Mutations in a minibinder against a Veillonella magna arginase family protein

The target is an arginase family protein from Veillonella magna, possibly a single domain of it.

Target sequence: MRILFTSNSREKIDPKRVVIVGARDLDGGEVMLLRKHGVTVYTMEEVELYGIQHVIQEAMQYLEKVSPCIHISFDMDAIDPSEAPGTGTPVRGGLTYREAHFIMKYISTYGPLITSLEVVEVNPILDFQNKTGELAVEFIESFFGKRIMYSSEIDELI

Starting binder: MEEEEQEIIVRLRDDGRGKTYLLRIRATVDEGTFRWVVKSVELIKASGDDDDDLDARLLRRLRRLIQ

Folding the sequences together gives this model.
């Protein structure tokens, strides 16, 4: 349950060029492997302590330094089940709708460095009532410049 | 002030159905607003089931981004 930022390389993923944001259900084995490989992880506890703005700013500043191309993998399971319900056992304490939109808008300001975007765990039934699939498209729209109010001062502050 | 077009590959993955939608989005970054300005949206591939009307709805919605 996380958003993954990686170097856009398919041959070999360098764990030191991986950043995970929004992790909230890691077991001891997972923690050990992430630390062993030097993966940068911001859990929901870092989000709680510092806020999503600080976390994503720090993550992107790091990625910009270590990678020429950035791939974004957005897992819909990172969103709190109250806003993106699934069929399995929900894990509380996920990202809010507004936090996810902020993430998409913020990472988009890194422009040419972002070369690919993946949204995963879109509703297993992709029909006309697919709220999770519609939500995924909303986040993609936000990345590509859709705003509540265009030409707002908020765009200039981000 | 014409910016060079960038290509962004967008993948939507439905792990439950084993279906993937692969899009090529061409866009520029507006220097004044730092927002992407979409120029085209192309469906490259939809792996899996060919009879899914969802592809048309998703593509139509994303194409509304074109300016």
């Amino acid at each position: 349950m996380r958003i993954l930022f990686t170097s856009n390389s398919r041959e070999k993923i360098d764990p030191k060029r991986v950043v995970i944001v929004g992790a909230r259900d890691l077991d001891g084995g997972e923690v050990m492997l992430l630390r062993k490989h030097g993966v940068t992880v911001y859990t929901m506890e870092e989000v709680e302590l510092y806020g999503i703005q600080h976390v994503i700013q720090e993550a992107m500043q790091y990625l910009e330094k270590v990678s020429p191309c950035i791939h974004i993998s957005f897992d819909m399971d990172a969103i709190d089940p109250s806003e993106a319900p699934g069929t399995g056992t929900p894990v509380r304490g996920g990202l809010t709708y507004r936090e996810a939109h902020f993430i998409m808008k913020y990472i988009s300001t890194y422009g040419p460095l972002i070369t690919s975007l993946e949204v995963v765990e879109v509703n297993p039934i992709l029909d006309f009532q697919n709220k999770t699939g519609e939500l995924a498209v909303e986040f993609i729209e936000s990345f590509f410049g859709k705003r509540i109010m265009y030409s707002s001062e908020i765009d200039e502050l981000i | 002030m014409e910016e060079e077009e960038q290509e962004i590959i967008v993948r939507l993955r439905d792990d439950g159905r084993g279906k993937t939608y692969l899009l090529r989005i061409r866009a520029t970054v507006d220097e004044g607003t730092f927002r992407w300005v979409v120029k085209s949206v192309e469906l490259i591939k939809a792996s899996g089931d060919d009879d899914d009307d969802l592809d048309a709805r998703l593509l139509r919605r994303l194409r509304r981004l074109i300016q």

All structures and changes in binding described here are computed, and none has been measured.

1. The starting binder, our first template, is modified by p.Arg61Tyr, and its predicted affinity falls. Arg61, on the binder's helix, lies against target Val137 and forms a salt bridge with Glu141. Tyrosine keeps Val137 and reaches Phe128, but gives up the bridge. Binder Arg64 pairs with Glu141 instead, while binder Leu58 loses Val137. The acidic target helix probably suits a positive charge at position 61.

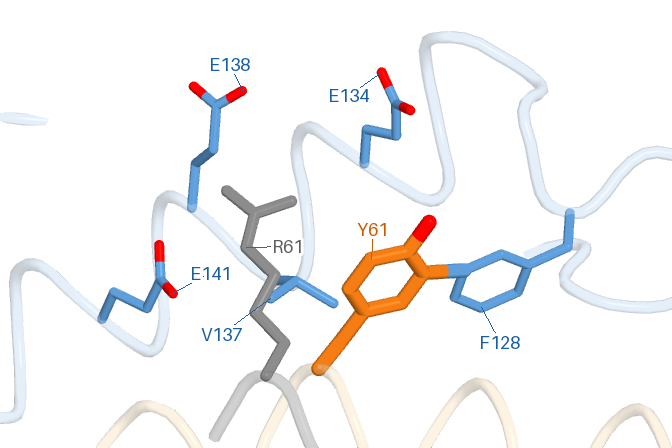
The p.Arg61Tyr site with target Phe128, Val137 and Glu141, showing the old side chain in gray, the new in orange and target residues in blue. Only one of the repeated predictions is pictured each time, with dashes for its possible hydrogen bonds; the discussion ignores those that don't recur across predictions.

2. In the model, p.Asp14Asn appears to be neutral. Asp14, at the end of the binder's first strand, rests on target Pro124, whereas asparagine hydrogen-bonds to Glu121. Trading one small polar residue for another seems to rearrange contacts without net benefit, and the template stays.

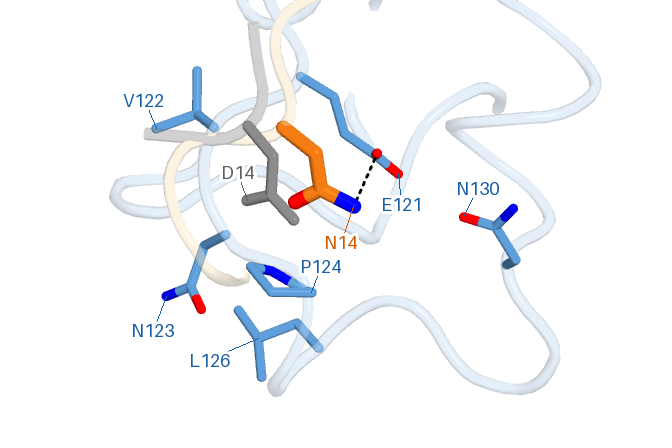
The p.Asp14Asn site with target Glu121, Val122 and Pro124.

3. The p.Gly16Tyr variant's predicted affinity is about the same as the template's. This loop glycine only grazes target Pro124, and the tyrosine finds no lasting partner. A large ring adds little without a surface to lie on, and it is not kept.

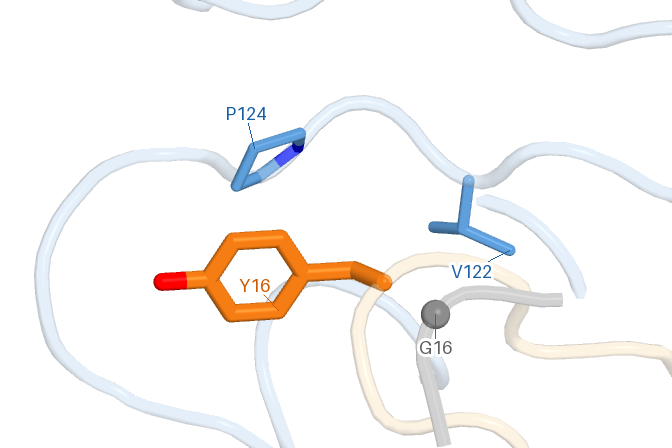
The p.Gly16Tyr site with target Val122 and Pro124.

4. The p.Val10Tyr variant shows far poorer predicted binding. Val10 sits in the first strand, between residues that make backbone hydrogen bonds to a target strand, and packs against target Leu117 and Phe144. With tyrosine the complex cannot be modeled reliably, so there are no new contacts to read. My inference is that the ring is too large for this hydrophobic space and disturbs the strand pairing. Valine stays.

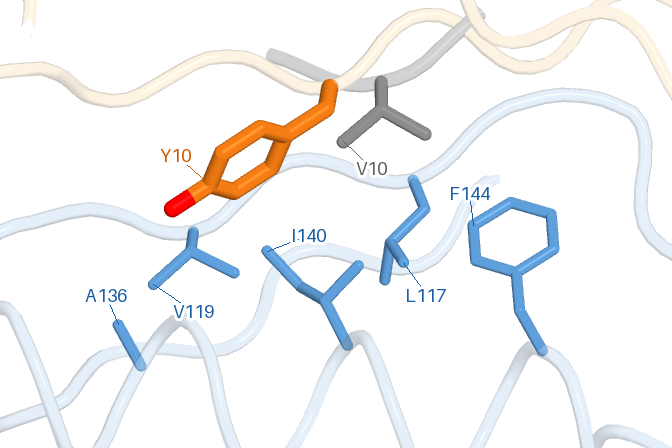
The p.Val10Tyr site with target Leu117, Ile140 and Phe144.

5. Modeled next is p.Arg17Lys, which appears to leave binding unaffected. The loop arginine leans on target Pro124, while lysine makes no persistent contact. That contact seems dispensable, and the template is unchanged.

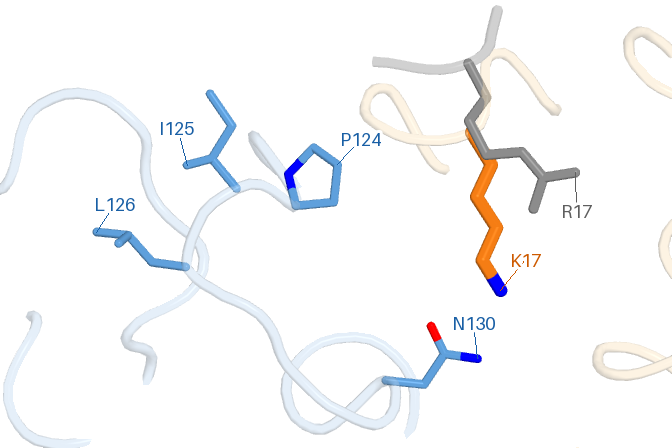
The p.Arg17Lys site with target Pro124, Ile125 and Leu126.

6. Set against the template, p.Val29Phe is predicted to bind better. Valine, in the binder's second strand, scarcely reaches target Gly111, but phenylalanine spreads across Thr109, Gly111 and Pro112, where a helix runs into a loop. Binder Phe34 and Trp36 also gain contacts with target Thr109 and Pro112, respectively. Glycine and proline offer an exposed, largely nonpolar surface, which the ring probably covers better than valine can. This design becomes the template.

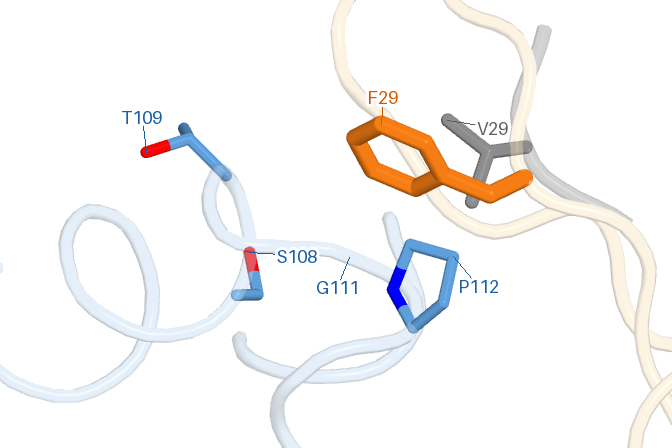
The p.Val29Phe site with target Thr109, Gly111 and Pro112.

7. With p.Glu3Arg, predicted affinity holds steady. Neither side chain stays in contact with the target from this spot near the binder's N-terminus, which presumably explains why reversing the charge matters so little. The mutation is dropped.

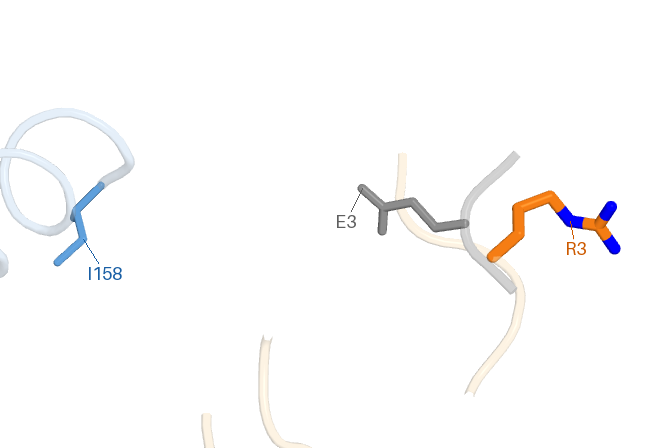
The p.Glu3Arg site with target Ile158.

8. By the calculation, p.Thr33Asp appears to be neutral. Thr33, in the loop between the binder's second and third strands, just brushes Asp155 in the target's C-terminal tail. Aspartate has no stable contact there, so its charge seems to go unfelt. The template stays.

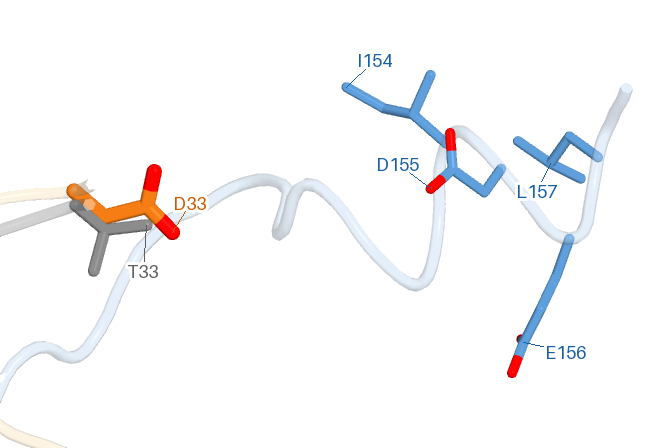
The p.Thr33Asp site with target Ile154, Asp155 and Glu156.

9. The p.Thr33Val variant's computed affinity also matches the template's. Valine exchanges a glancing contact with target Asp155 for an equally faint one with Ser152. Polar, acidic and hydrophobic residues fare alike here, suggesting that the position contributes little. Threonine is retained.

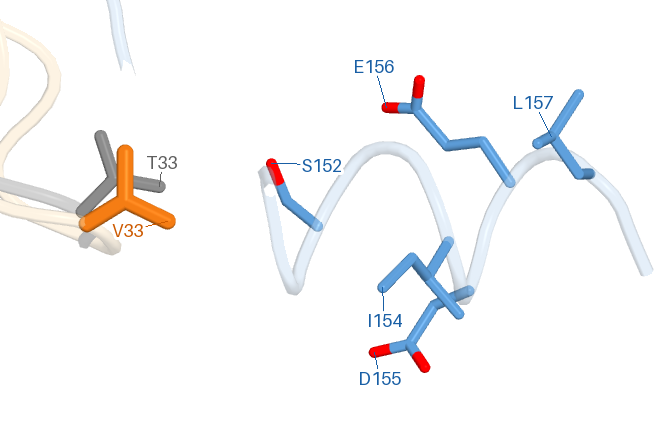
The p.Thr33Val site with target Ser152, Ile154 and Asp155.

10. The p.Asp15Glu variant shows unchanged binding in the prediction. Asp15, in the loop after the first strand, hydrogen-bonds to the backbone of target Glu121 but sits near its like charge. The longer glutamate loses both interactions and lies against target Val120. The gains and losses may cancel, and the template stands.

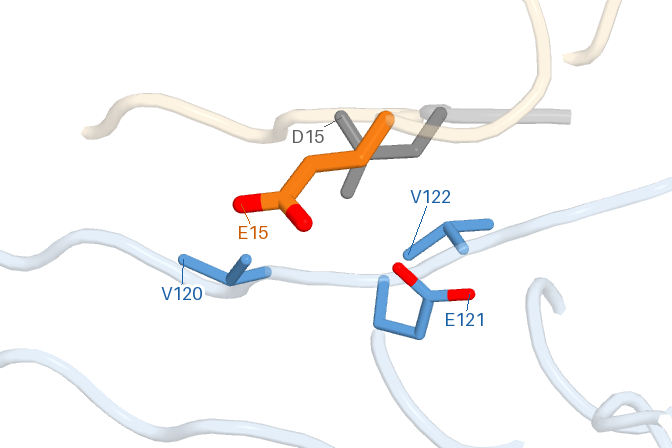
The p.Asp15Glu site with target Val120, Glu121 and Val122.

11. Here the modeled mutation is p.Leu65Lys, and it appears to impair binding severely. Leu65, near the end of the binder's helix, packs against target Glu141. Lysine still touches that glutamate, but forms no salt bridge and brings its charge close to target Lys146. Repulsion and the loss of a hydrophobic side chain are the likely costs, so a nearby acid does not guarantee that a base will fit. Leucine stays.

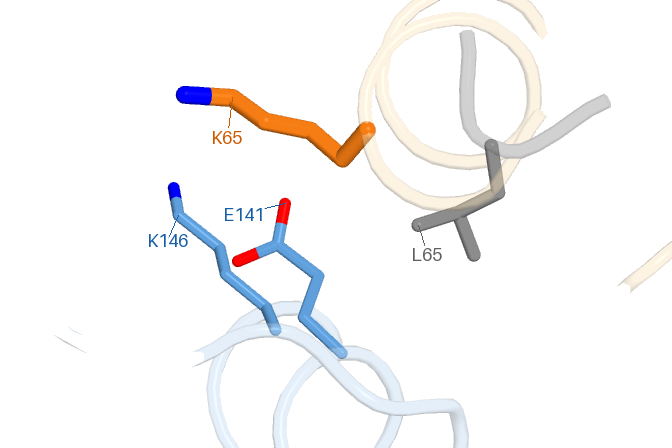
The p.Leu65Lys site with target Glu141 and Lys146, with the old binder laid onto the new pose.

12. Compared with the template, p.Asp14Ile is predicted to bind better. Where aspartate meets only target Pro124, isoleucine packs against both Val122 and Pro124. Binder Gly16 gains a backbone hydrogen bond to target Val122 as binder Arg13 loses one, and binder Val10 and Leu12 shed some packing. Since asparagine was neutral in design 2, the benefit probably comes from matching a nonpolar patch, beyond simply removing the charge. This is the new template.

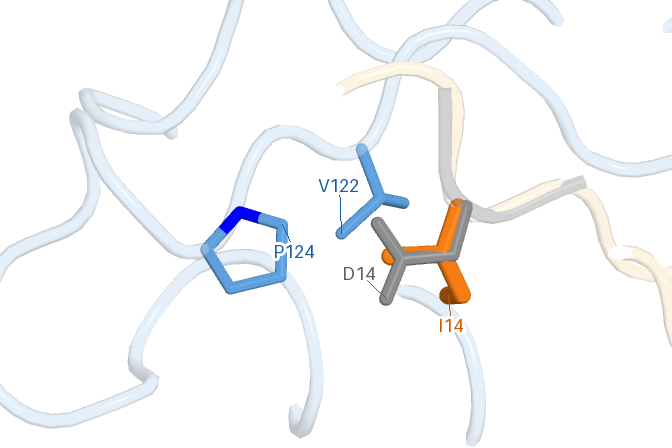
The p.Asp14Ile site with target Val122 and Pro124.

13. The binder is next altered by p.Gly32Arg, and its expected affinity holds steady. Neither glycine nor arginine engages the target consistently from this loop, despite the acidic tail nearby. The mutation is not carried forward.

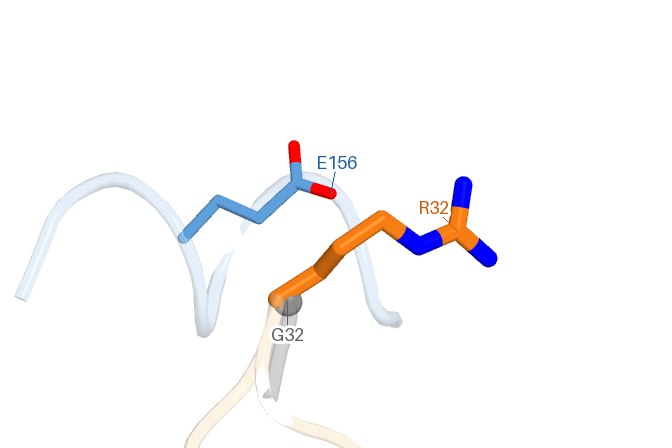
The p.Gly32Arg site with target Glu156.

14. In the model, p.Ile8Glu appears to compromise binding. Ile8, in the first strand, lies against target Phe144. Glutamate keeps that contact, adds Thr115 and hydrogen-bonds to the backbone of Ser116, but binder Ile9 loses its backbone bond to target Thr115. A carboxylate beside an aromatic ring is probably costly to desolvate, and the strand pairing also seems to suffer. Isoleucine stays.

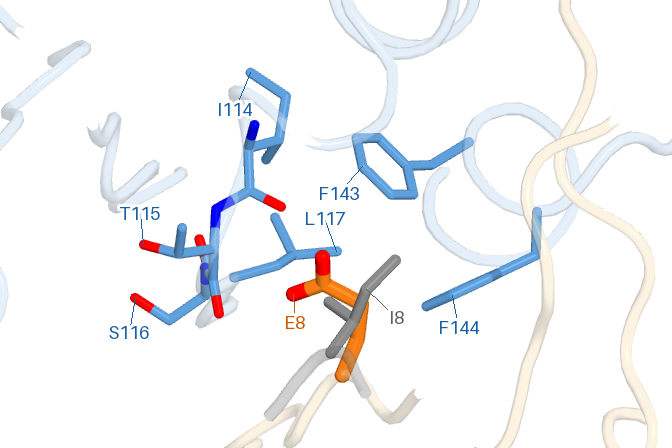
The p.Ile8Glu site with target Thr115, Ser116 and Phe144.

15. The p.Leu58Gln variant's predicted affinity is lower than the template's. From the binder's helix, Leu58 covers Gly133, Glu134 and Val137 on the target helix. Glutamine retains Val137 and hydrogen-bonds to the Gly133 backbone, but no longer packs against Glu134. As in design 14, a new hydrogen bond apparently fails to repay the loss of nonpolar packing, and the template is kept.

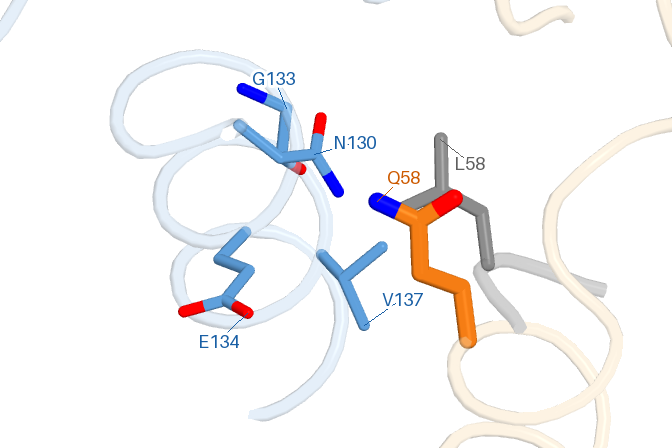
The p.Leu58Gln site with target Gly133, Glu134 and Val137.

16. The p.Arg61Leu variant shows poorer predicted binding. Leucine packs against target Glu134 and Val137 and avoids arginine's proximity to Lys146, but loses the Glu141 salt bridge. As with tyrosine in design 1, binder Leu58 also loses target Val137. Both uncharged replacements suggest that arginine is valuable for combining a long stem that packs with a charged tip. It is retained.

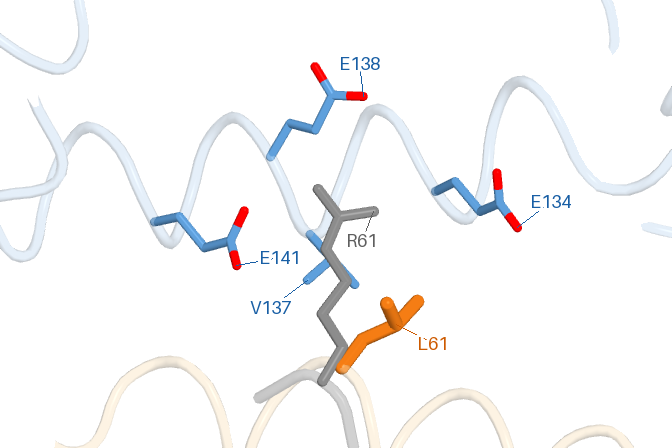
The p.Arg61Leu site with target Glu134, Val137 and Glu141.

17. This design models p.Leu54Asp, which appears to enhance binding. Both side chains, early in the binder's helix, touch target Asn130, and the only other change is that binder Arg17 leaves target Pro124. The contacts do not explain the gain. Aspartate may better suit a polar rim or the start of a helix, but that is conjecture. It joins the template.

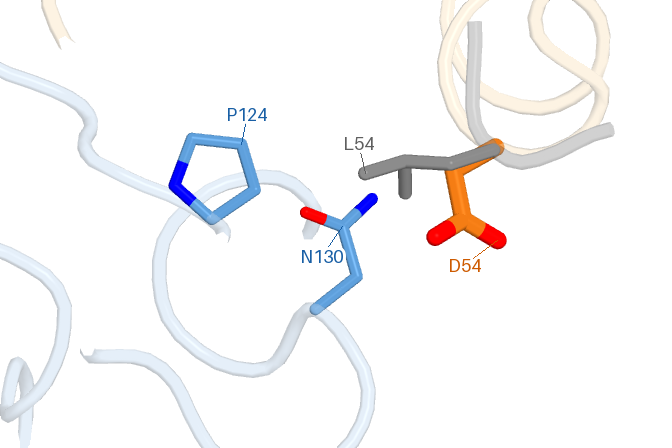
The p.Leu54Asp site with target Pro124 and Asn130.

18. Against the template, p.Gln6Lys is predicted to be equivalent. Glutamine and lysine both rest on target Pro112 from the start of the first strand. Either aliphatic stem can probably supply that contact, whatever the tip, and glutamine stays.

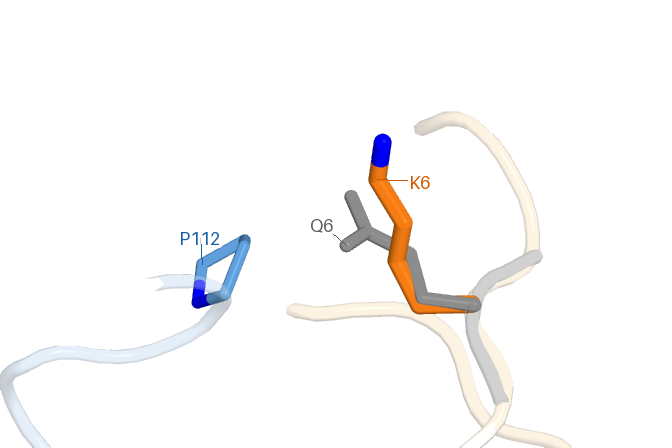
The p.Gln6Lys site with target Pro112.

The best binder overall is design 17, which carries p.Asp14Ile, p.Val29Phe and p.Leu54Asp. It is predicted to bind far better than the starting binder, and its interface is modeled with confidence.

Final binder: MEEEEQEIIVRLRIDGRGKTYLLRIRATFDEGTFRWVVKSVELIKASGDDDDDDDARLLRRLRRLIQ

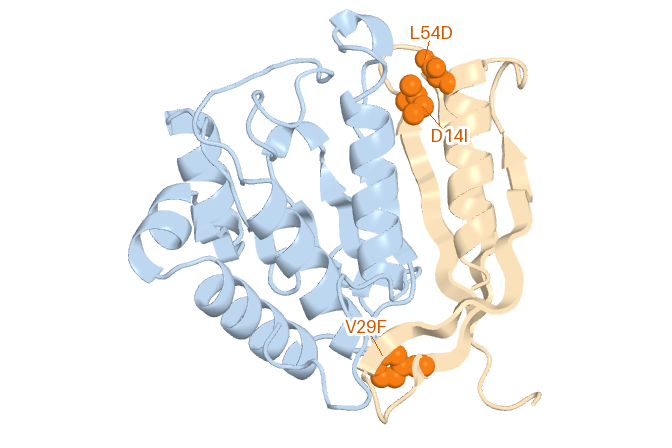
The final complex, with the target in pale blue, the binder in pale orange and side chains that differ from the start as orange spheres.

For this target, the predictions favor a binder strand that pairs, through the backbone of residues 9, 11 and 13, with the target from Thr115 to Val119. Beside that pairing, binder Ile8, Val10, Ile25, Trp36 and Val38 gather around target Phe144. Of these, only positions 8 and 10 were varied, and the results favor a nonpolar side chain at 8 and a compact one at 10. The predicted gains come at the margins: an aromatic ring at binder position 29 over target Thr109, Gly111 and Pro112, a branched hydrophobic residue at 14 against target Val122 and Pro124, and, for unclear reasons, aspartate at 54 beside target Asn130.

Along the target helix from Gly133 to Phe144, the models favor leucines at binder positions 58 and 65, with arginine at 61 to pair with target Glu141. They argue against a bulky ring at 10, an acid at 8, a polar residue at 58, an uncharged one at 61, and a positive charge at 65 near target Lys146. The substitutions tried at binder positions 3, 6, 15, 16, 17, 32 and 33 make little predicted difference.